# A minibinder against a phage gp6-like head-tail connector protein

Target, a phage gp6-like head-tail connector protein: MPSVTADQIRKRLGLTAADISDEDVLAFRDEAAAWLSEEIDKTLNAEDCTEAEANAIRNLAAIYCYCKVSGGSAVGLDFSVGDLRVSPNAGKQLEFLKGQVERFIARHKRFGIIFSEAP

Starting binder, 81 residues: MSKKEKKRRKEFKKALKKAEKRAEKIKKKIKSFEDLIELQKILNKNYPPDSDAYEENLEKAMEIEKVIDTLMDKYEDDFNS

In silico complex, binder last:
Amino acid sequence: MPSVTADQIRKRLGLTAADISDEDVLAFRDEAAAWLSEEIDKTLNAEDCTEAEANAIRNLAAIYCYCKVSGGSAVGLDFSVGDLRVSPNAGKQLEFLKGQVERFIARHKRFGIIFSEAP
Amino acid sequence: MSKKEKKRRKEFKKALKKAEKRAEKIKKKIKSFEDLIELQKILNKNYPPDSDAYEENLEKAMEIEKVIDTLMDKYEDDFNS
């Protein structure tokens, strides 16, 4: 069963350990997992989850980390990016990851708990 | 089945085949994050995850989703280079 690591989260948006510590990344990971758990009515364990669940947690945690590093903020899927770390396509990248999370939520609300455990 | 419903299903199947061809072109030529965005647009428009279209075409939709995941890994490697 996959485990969502700090390195995986950083890589999604090109962050390094110098940008954000393991401690801070894992705190955002757990926040993302908790928020997603509420949205799909299933307790997600970022250290033992399906590939689909791991991908959703990783993507959302990456958004949270990037917002923090850039001087912005995020609550759930509502986020604003600061200017401290600028990429020409940062907004598109973040909207893409948000879209992946939204697709995951929609799938899991439709299929329920039984289908959320199948591949 | 009514004539209107039969026409809707035919047009829907035509749209799905067009989306599949477009996704296959992108899969073979992907060079940038913009191509990942285009694949996501194809999924959302033609294979909405909470729809009968998704369930009826699950194998195709999941194949596109897997391609996106694989290309995200490649994108990350390029971004970190």
């Amino acid at each position: 069963m996959p485990s969502v690591t700090a390195d995986q989260i950083r890589k999604r948006l090109g962050l390094t350990a110098a940008d954000i510590s393991d401690e801070d990344v894992l705190a955002f990971r757990d926040e993302a997992a908790a928020w997603l758990s509420e949205e799909i009515d299933k307790t997600l364990n970022a250290e033992d989850c399906t590939e689909a669940e791991a991908n959703a947690i990783r993507n959302l945690a990456a958004i949270y980390c990037y917002c923090k590093v850039s001087g912005g903020s995020a609550v759930g899927l509502d986020f604003s990016v600061g200017d401290l770390r600028v990429s020409p396509n940062a907004g598109k990248q973040l909207e893409f990851l948000k879209g992946q999370v939204e697709r995951f939520i929609a799938r899991h609300k439709r299929f329920g708990i039984i289908f959320s455990e199948a591949p | 089945m009514s004539k209107k419903e039969k026409k809707r299903r035919k047009e829907f199947k035509k749209a799905l085949k067009k989306a599949e061809k477009r996704a296959e072109k992108i899969k073979k030529k992907i060079k940038s994050f913009e191509d990942l965005i285009e694949l996501q647009k194809i999924l959302n428009k033609n294979y909405p995850p909470d729809s009968d279209a998704y369930e009826e075409n699950l194998e195709k939709a999941m194949e596109i989703e897997k391609v996106i995941d694989t290309l995200m890994d490649k994108y990350e490697d390029d971004f970190n280079s």

The site is largely helical and rich in positive charge. Binder helices 2 and 3 gather nonpolar side chains around target F96, while acidic binder residues pair with target R12, K92, R103, R107 and R110. The loop between these helices lies against target R103, A106, R107 and R110. Nothing here is measured; every structure and outcome is predicted.

Mutations are always in the binder. Each mutant is compared with the working design, the best one up to that point.

1. E55R replaces a helix 3 glutamate that forms a salt bridge with target R110. Predicted affinity falls, and the mutant has no dependable placement on the target. Repulsion between the two arginines is a likely cause.

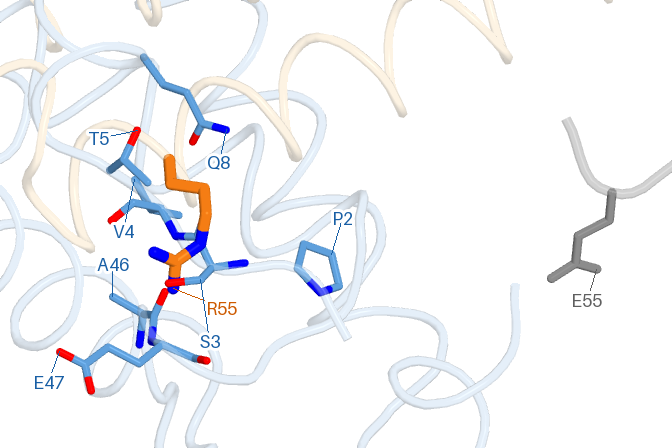
E55R overlaid on the earlier pose, with the old side chain gray, the new one orange, and target residues including P2, Q8 and E47 blue. Dashes in these pictures mark polar contacts in a single prediction; a bond that most other predictions lack is treated as absent in the text.

2. N44E+S51Q changes a helix 2 asparagine hydrogen-bonded to target R103 and a loop serine that grazes target R110. Interaction is predicted to be disfavoured. The binding geometry becomes uncertain, and the two effects cannot be separated.

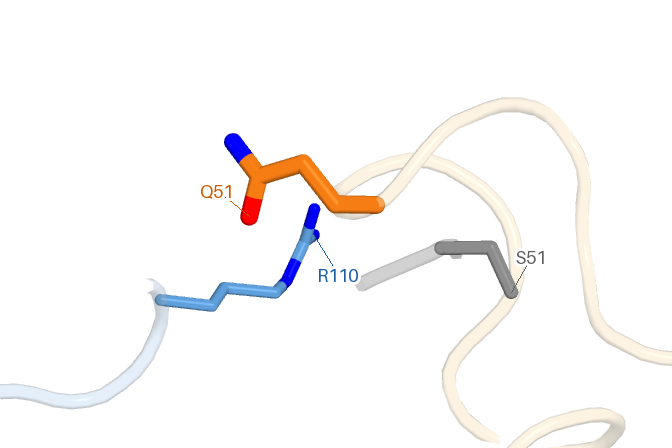
S51Q overlaid on the earlier pose, beside target R110.

3. F33L+M72E+F79L alters two residues resting on target F96, with binder F33 also meeting target K92 and Q93. The third, binder F79, only brushes target L13, G14 and Q93. The computed verdict is detrimental, with no clear docking arrangement. A charge at position 72 may suit the nonpolar cluster poorly, though it is not tested alone.

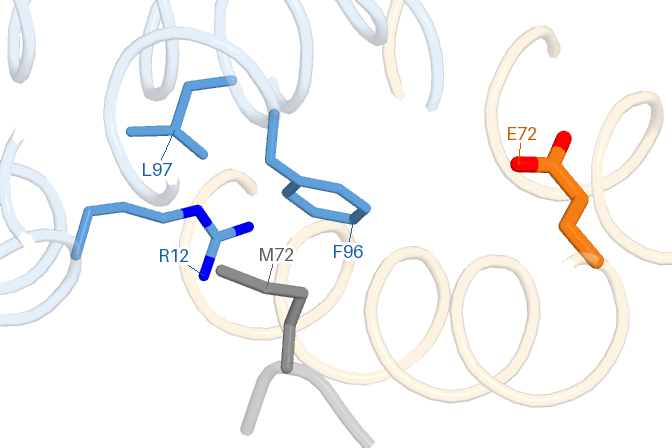
M72E overlaid on the earlier pose, with target R12, F96 and L97.

4. F33A+E65P+D73E changes the same binder F33 and two helix 3 acids: E65, paired with target R103 and R107, and D73, paired with target R12. The expectation is weaker binding, so the starting design still stands. No reliable complex emerges. Lost aromatic packing, lost charge pairing and a proline within a helix are all plausible costs.

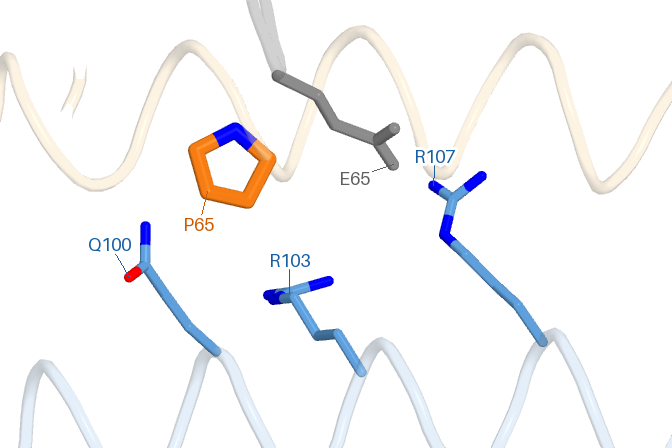
E65P with target Q100, R103 and R107.

5. E76I replaces a helix 3 glutamate lying against target K11. Predicted affinity rises, and this becomes the working design. The isoleucine rests on target R12, and binder F79 gains contact with target N89. The glutamate had no salt bridge to lose, and a nonpolar group probably fits better along the arginine's hydrocarbon stem.

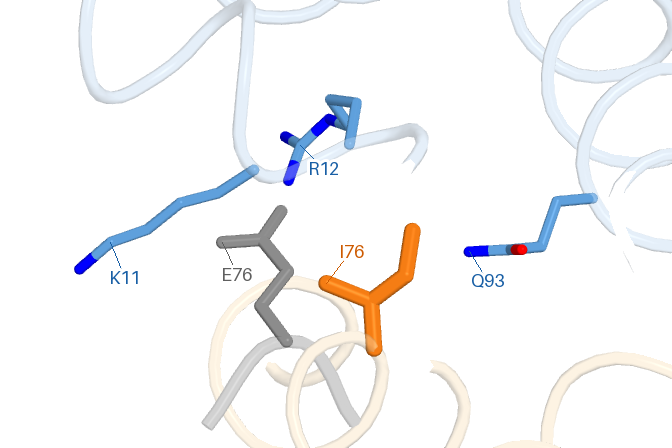
E76I with target K11, R12 and Q93.

6. F33M+L43E+E65N changes the ring touching target Q93 and F96, a helix 2 leucine against target R103, and the acid bridging target R103 and R107. Interaction is predicted to be strongly disfavoured. The mutant cannot be placed with confidence. Removing both packing and charge pairing around target R103 may contribute.

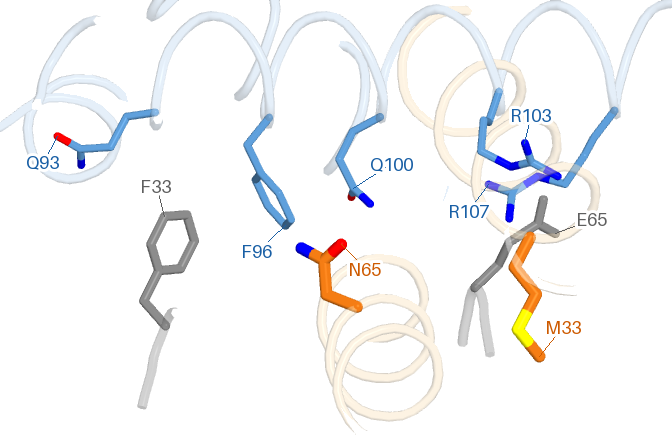
E65N and F33M overlaid on the earlier pose, with target Q93, F96, Q100, R103 and R107.

7. E34D+E59P+M72L shortens the helix 2 acid paired with target K92, puts proline at a helix 3 position with no lasting contact, and replaces the methionine against target R12 and F96. The computed verdict is highly beneficial, and all three enter the working design. Binder D34 and L72 keep their predecessors' partners, and P59 remains off the interface. The binder shifts, bringing F33 against target K92, D50 against target R110 and Y54 against target F111, while E55 loses its salt bridge. Better overall seating may explain the gain, but no single mutation can be credited.

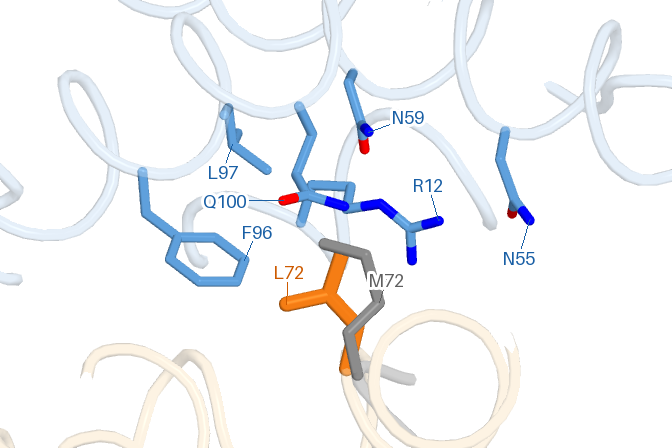
M72L with target residues including R12, F96 and L97.

8. D50E+Y54R+N80K alters a loop aspartate touching target R110, a helix 3 tyrosine against target R107, F111 and F115, and an asparagine skimming target N89. Much weaker binding is expected, and the geometry is unresolved. Two added positive charges and a lost ring plausibly suit this basic, partly aromatic surface poorly.

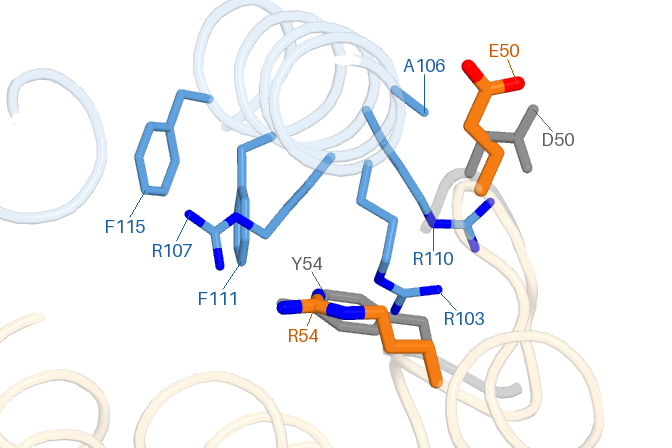
Y54R and D50E with target residues including R107, R110, F111 and F115.

9. P49W+L72Q replaces the loop proline nestled against target R103, A106 and R107, and the leucine on target R12 and F96. Predicted affinity drops sharply. Both new residues keep those partners, but binder F33, D50 and Y54 each lose a packing contact. Bulk in the loop, polarity beside target F96, or both may be responsible.

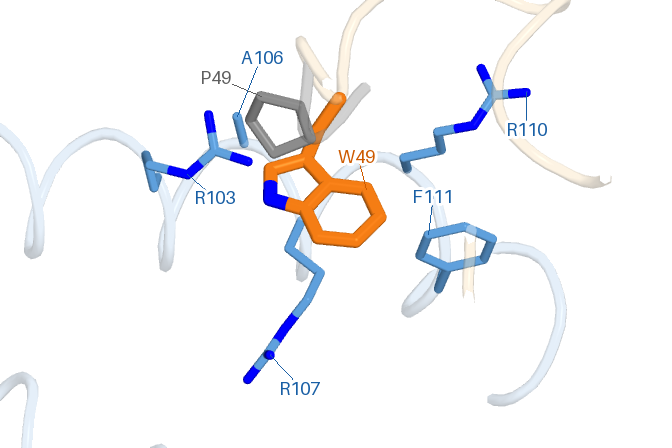
P49W with target R103, A106, R107, R110 and F111.

10. L71S+S81N changes a helix 3 leucine and the terminal serine, neither in steady contact with the target. Interaction is predicted to be favoured, and both join the working design. The new residues also stay off the interface, so any effect is presumably indirect. Binder Y54 gains a hydrogen bond to target R107, E65 settles against that arginine, and D69 meets target E51, while a few other contacts lapse.

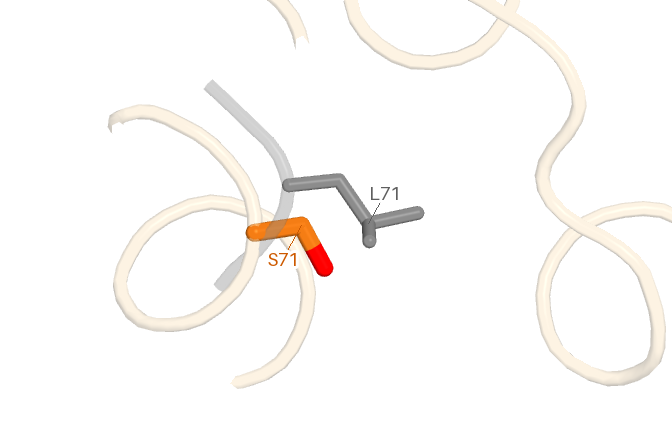
L71S, with no target residue near enough to be drawn.

11. D69E lengthens a helix 3 aspartate that touches target E51 and N55 and has a backbone hydrogen bond with the latter. The computed verdict is roughly neutral, and the working design keeps D69. The glutamate touches target A52 and N55 and forms a salt bridge with target R107, but binder Q40 loses its hydrogen bond to target Q100. The changes may cancel.

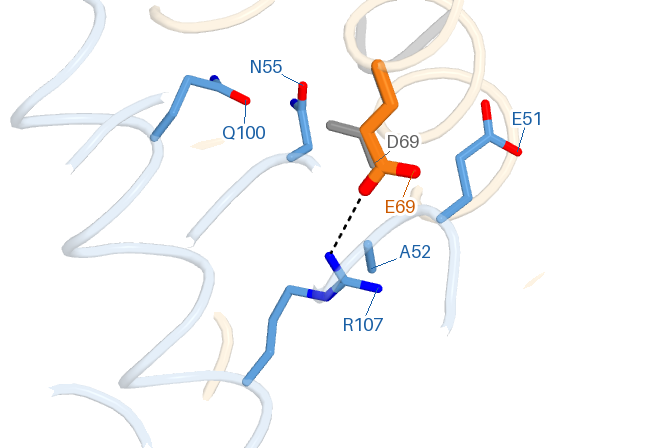
D69E with target E51, A52, N55, Q100 and R107.

12. D34Y puts an aromatic ring in place of the acid paired with target K92. Binding is expected to weaken. The tyrosine hardly reaches the lysine, and binder I37 loses contact with it too. Since both glutamate and aspartate form the salt bridge, negative charge seems to be what this position needs.

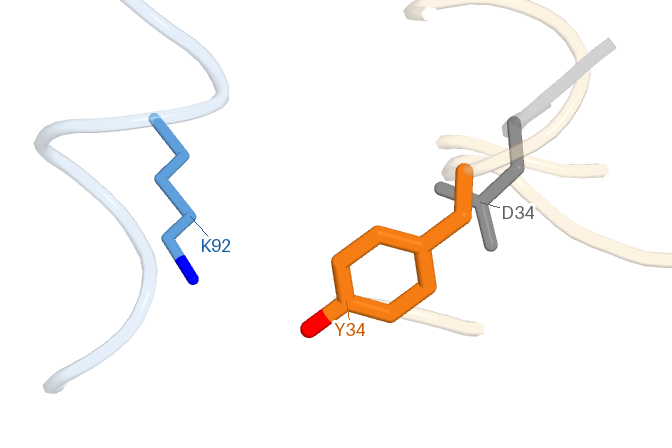
D34Y beside target K92.

13. N80A removes an amide at the end of helix 3 that now hydrogen-bonds to target Q93 and the backbone of target K11 and R12, and lies against target L13 and G14. The result is a loss of predicted affinity. Alanine makes no persistent contact, and the binder shifts. The asparagine probably anchors this end of the helix through bonds a methyl group cannot make.

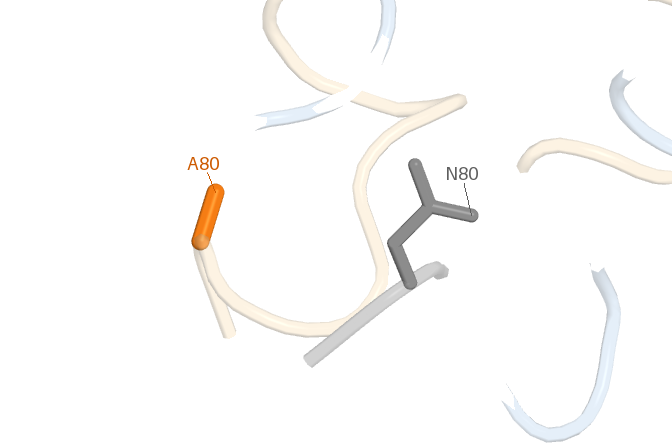
N80A with the old binder overlaid on the new pose and no target residue near enough to be drawn.

14. E65M+D69Y replaces the acid bridging target R103 and R107 and the one beside target E51 and N55. Interaction is predicted to be heavily disfavoured. The methionine touches only target R103, while the tyrosine lies on target E51, A52 and N55 without the backbone hydrogen bond. Losing two salt bridges is a likely cost, though the tyrosine may share the blame.

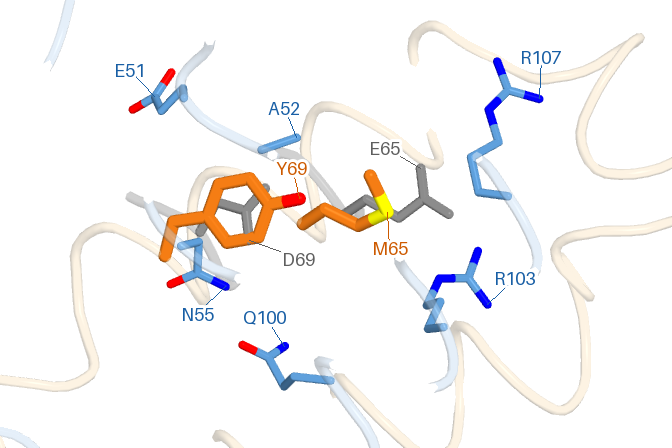
D69Y and E65M with target residues including E51, N55, R103 and R107.

15. P49Y exchanges only the loop proline against target R103, A106 and R107. The computed verdict is severely detrimental. The tyrosine keeps those partners and adds a backbone hydrogen bond to target R110, yet binder Y54 and E65 both lose packing against target R107. As with tryptophan earlier, a large ring here appears to disturb neighbouring contacts that compact, rigid proline allows.

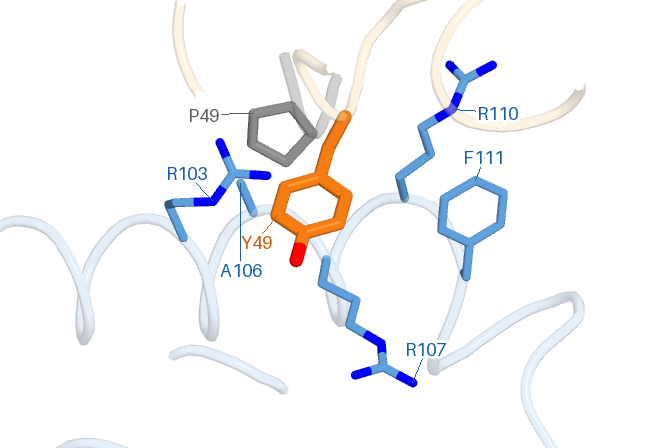
P49Y with target R103, A106, R107, R110 and F111.

16. L43V+E65Y changes the leucine that meets target R103 through packing and a backbone hydrogen bond, together with the glutamate paired with target R103 and R107. Far weaker binding is expected. Valine scarcely reaches target R103. Tyrosine hydrogen-bonds to it and touches both arginines, but forms no salt bridge. Either change could account for the loss.

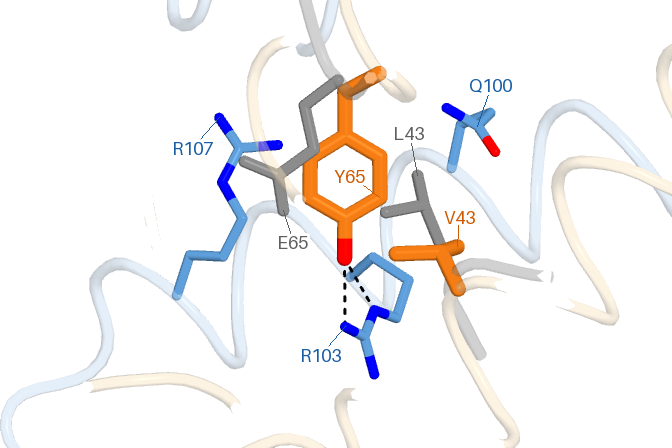
E65Y and L43V with target Q100, R103 and R107.

17. I37K+D50E+L58I alters a helix 2 isoleucine on target K92 and F96, the loop aspartate with a backbone hydrogen bond to target R110, and a helix 3 leucine off the interface. Predicted affinity falls steeply. The new lysine still touches target F96 but sits close to target K92, whose salt bridge with binder D34 disappears. Binder E50 makes only glancing contact. Repulsion between the lysines is a plausible contributor.

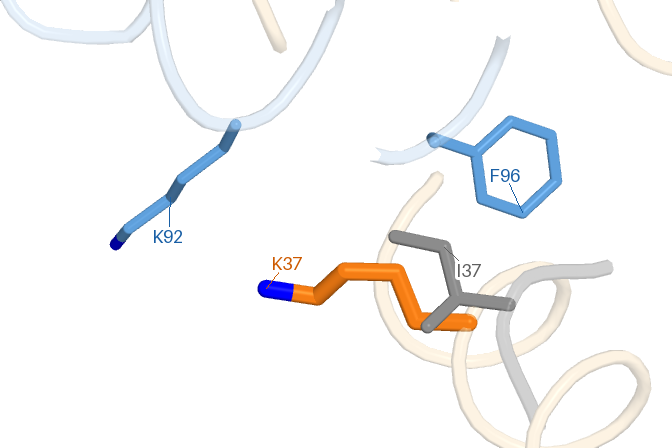
I37K with target K92 and F96.

18. S51T adds a methyl group to the loop serine that grazes target R110. Interaction is predicted to be greatly disfavoured. Threonine touches that arginine just as lightly, so local contacts do not explain the result. Farther away, binder E65 loses packing on target R107 and D69 loses contacts with target E51 and N55, perhaps because branching alters the loop's shape.

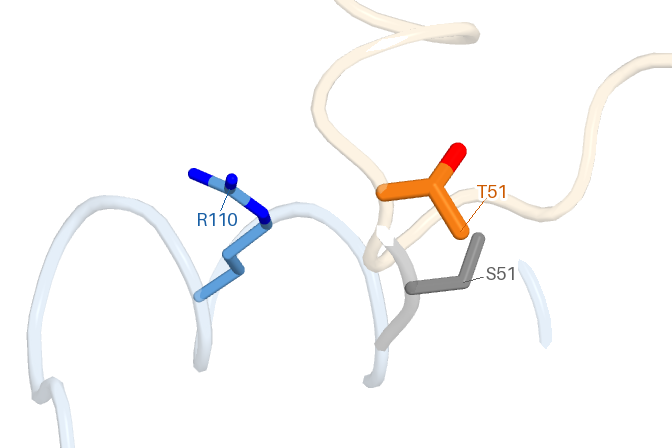
S51T beside target R110.

19. L43V, now alone, shortens the leucine that lies against target R103 and shares a backbone hydrogen bond with it. The computed verdict is strongly detrimental. Valine keeps the packing but loses that bond, and binder Y54 loses its hydrogen bond to target R107. Shorter reach and a lower preference for helices may both matter. This mutation is costly even without E65Y.

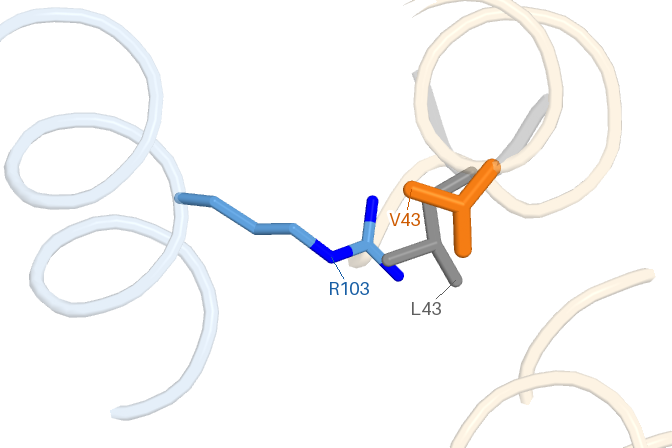
L43V beside target R103.

The best design overall is mutant 10, which carries E34D+E59P+L71S+M72L+E76I+S81N and is predicted to bind far better than the start.

Final binder: MSKKEKKRRKEFKKALKKAEKRAEKIKKKIKSFDDLIELQKILNKNYPPDSDAYEENLPKAMEIEKVIDTSLDKYIDDFNN

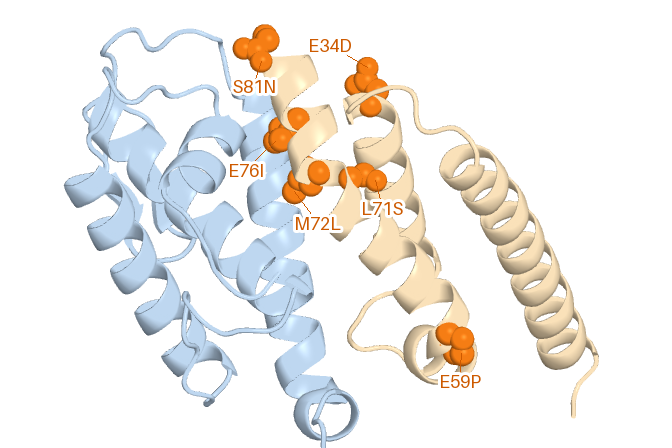
The final complex, with the target pale blue, the binder pale orange, and side chains that differ from the start as orange spheres.

The predictions favour a nonpolar core bordered by acids. Binder F33, L36, I37, I68 and L72 surround target F96, and a nonpolar I76 extends the patch to target R12, Q93 and L97. Among the binder's acids, D34 pairs with target K92, E65 with target R103 and R107, D52 and E55 with target R110, and D73 with target R12. Position 69 accepts either acid.

They also favour particular shapes in the binder: leucine at 43, proline at 49 and serine at 51, along with a hydrogen-bonding asparagine at 80. Binder Y54 contributes a ring against target R107 and F111. The changes to avoid are positive charge facing the target's arginines and lysines, loss of the acid at 34, large rings at 49, and branching next to the backbone at 43 or 51. On the evidence of combined mutations only, the predictions also discourage removing the acid at 65 or placing a polar side chain at 72.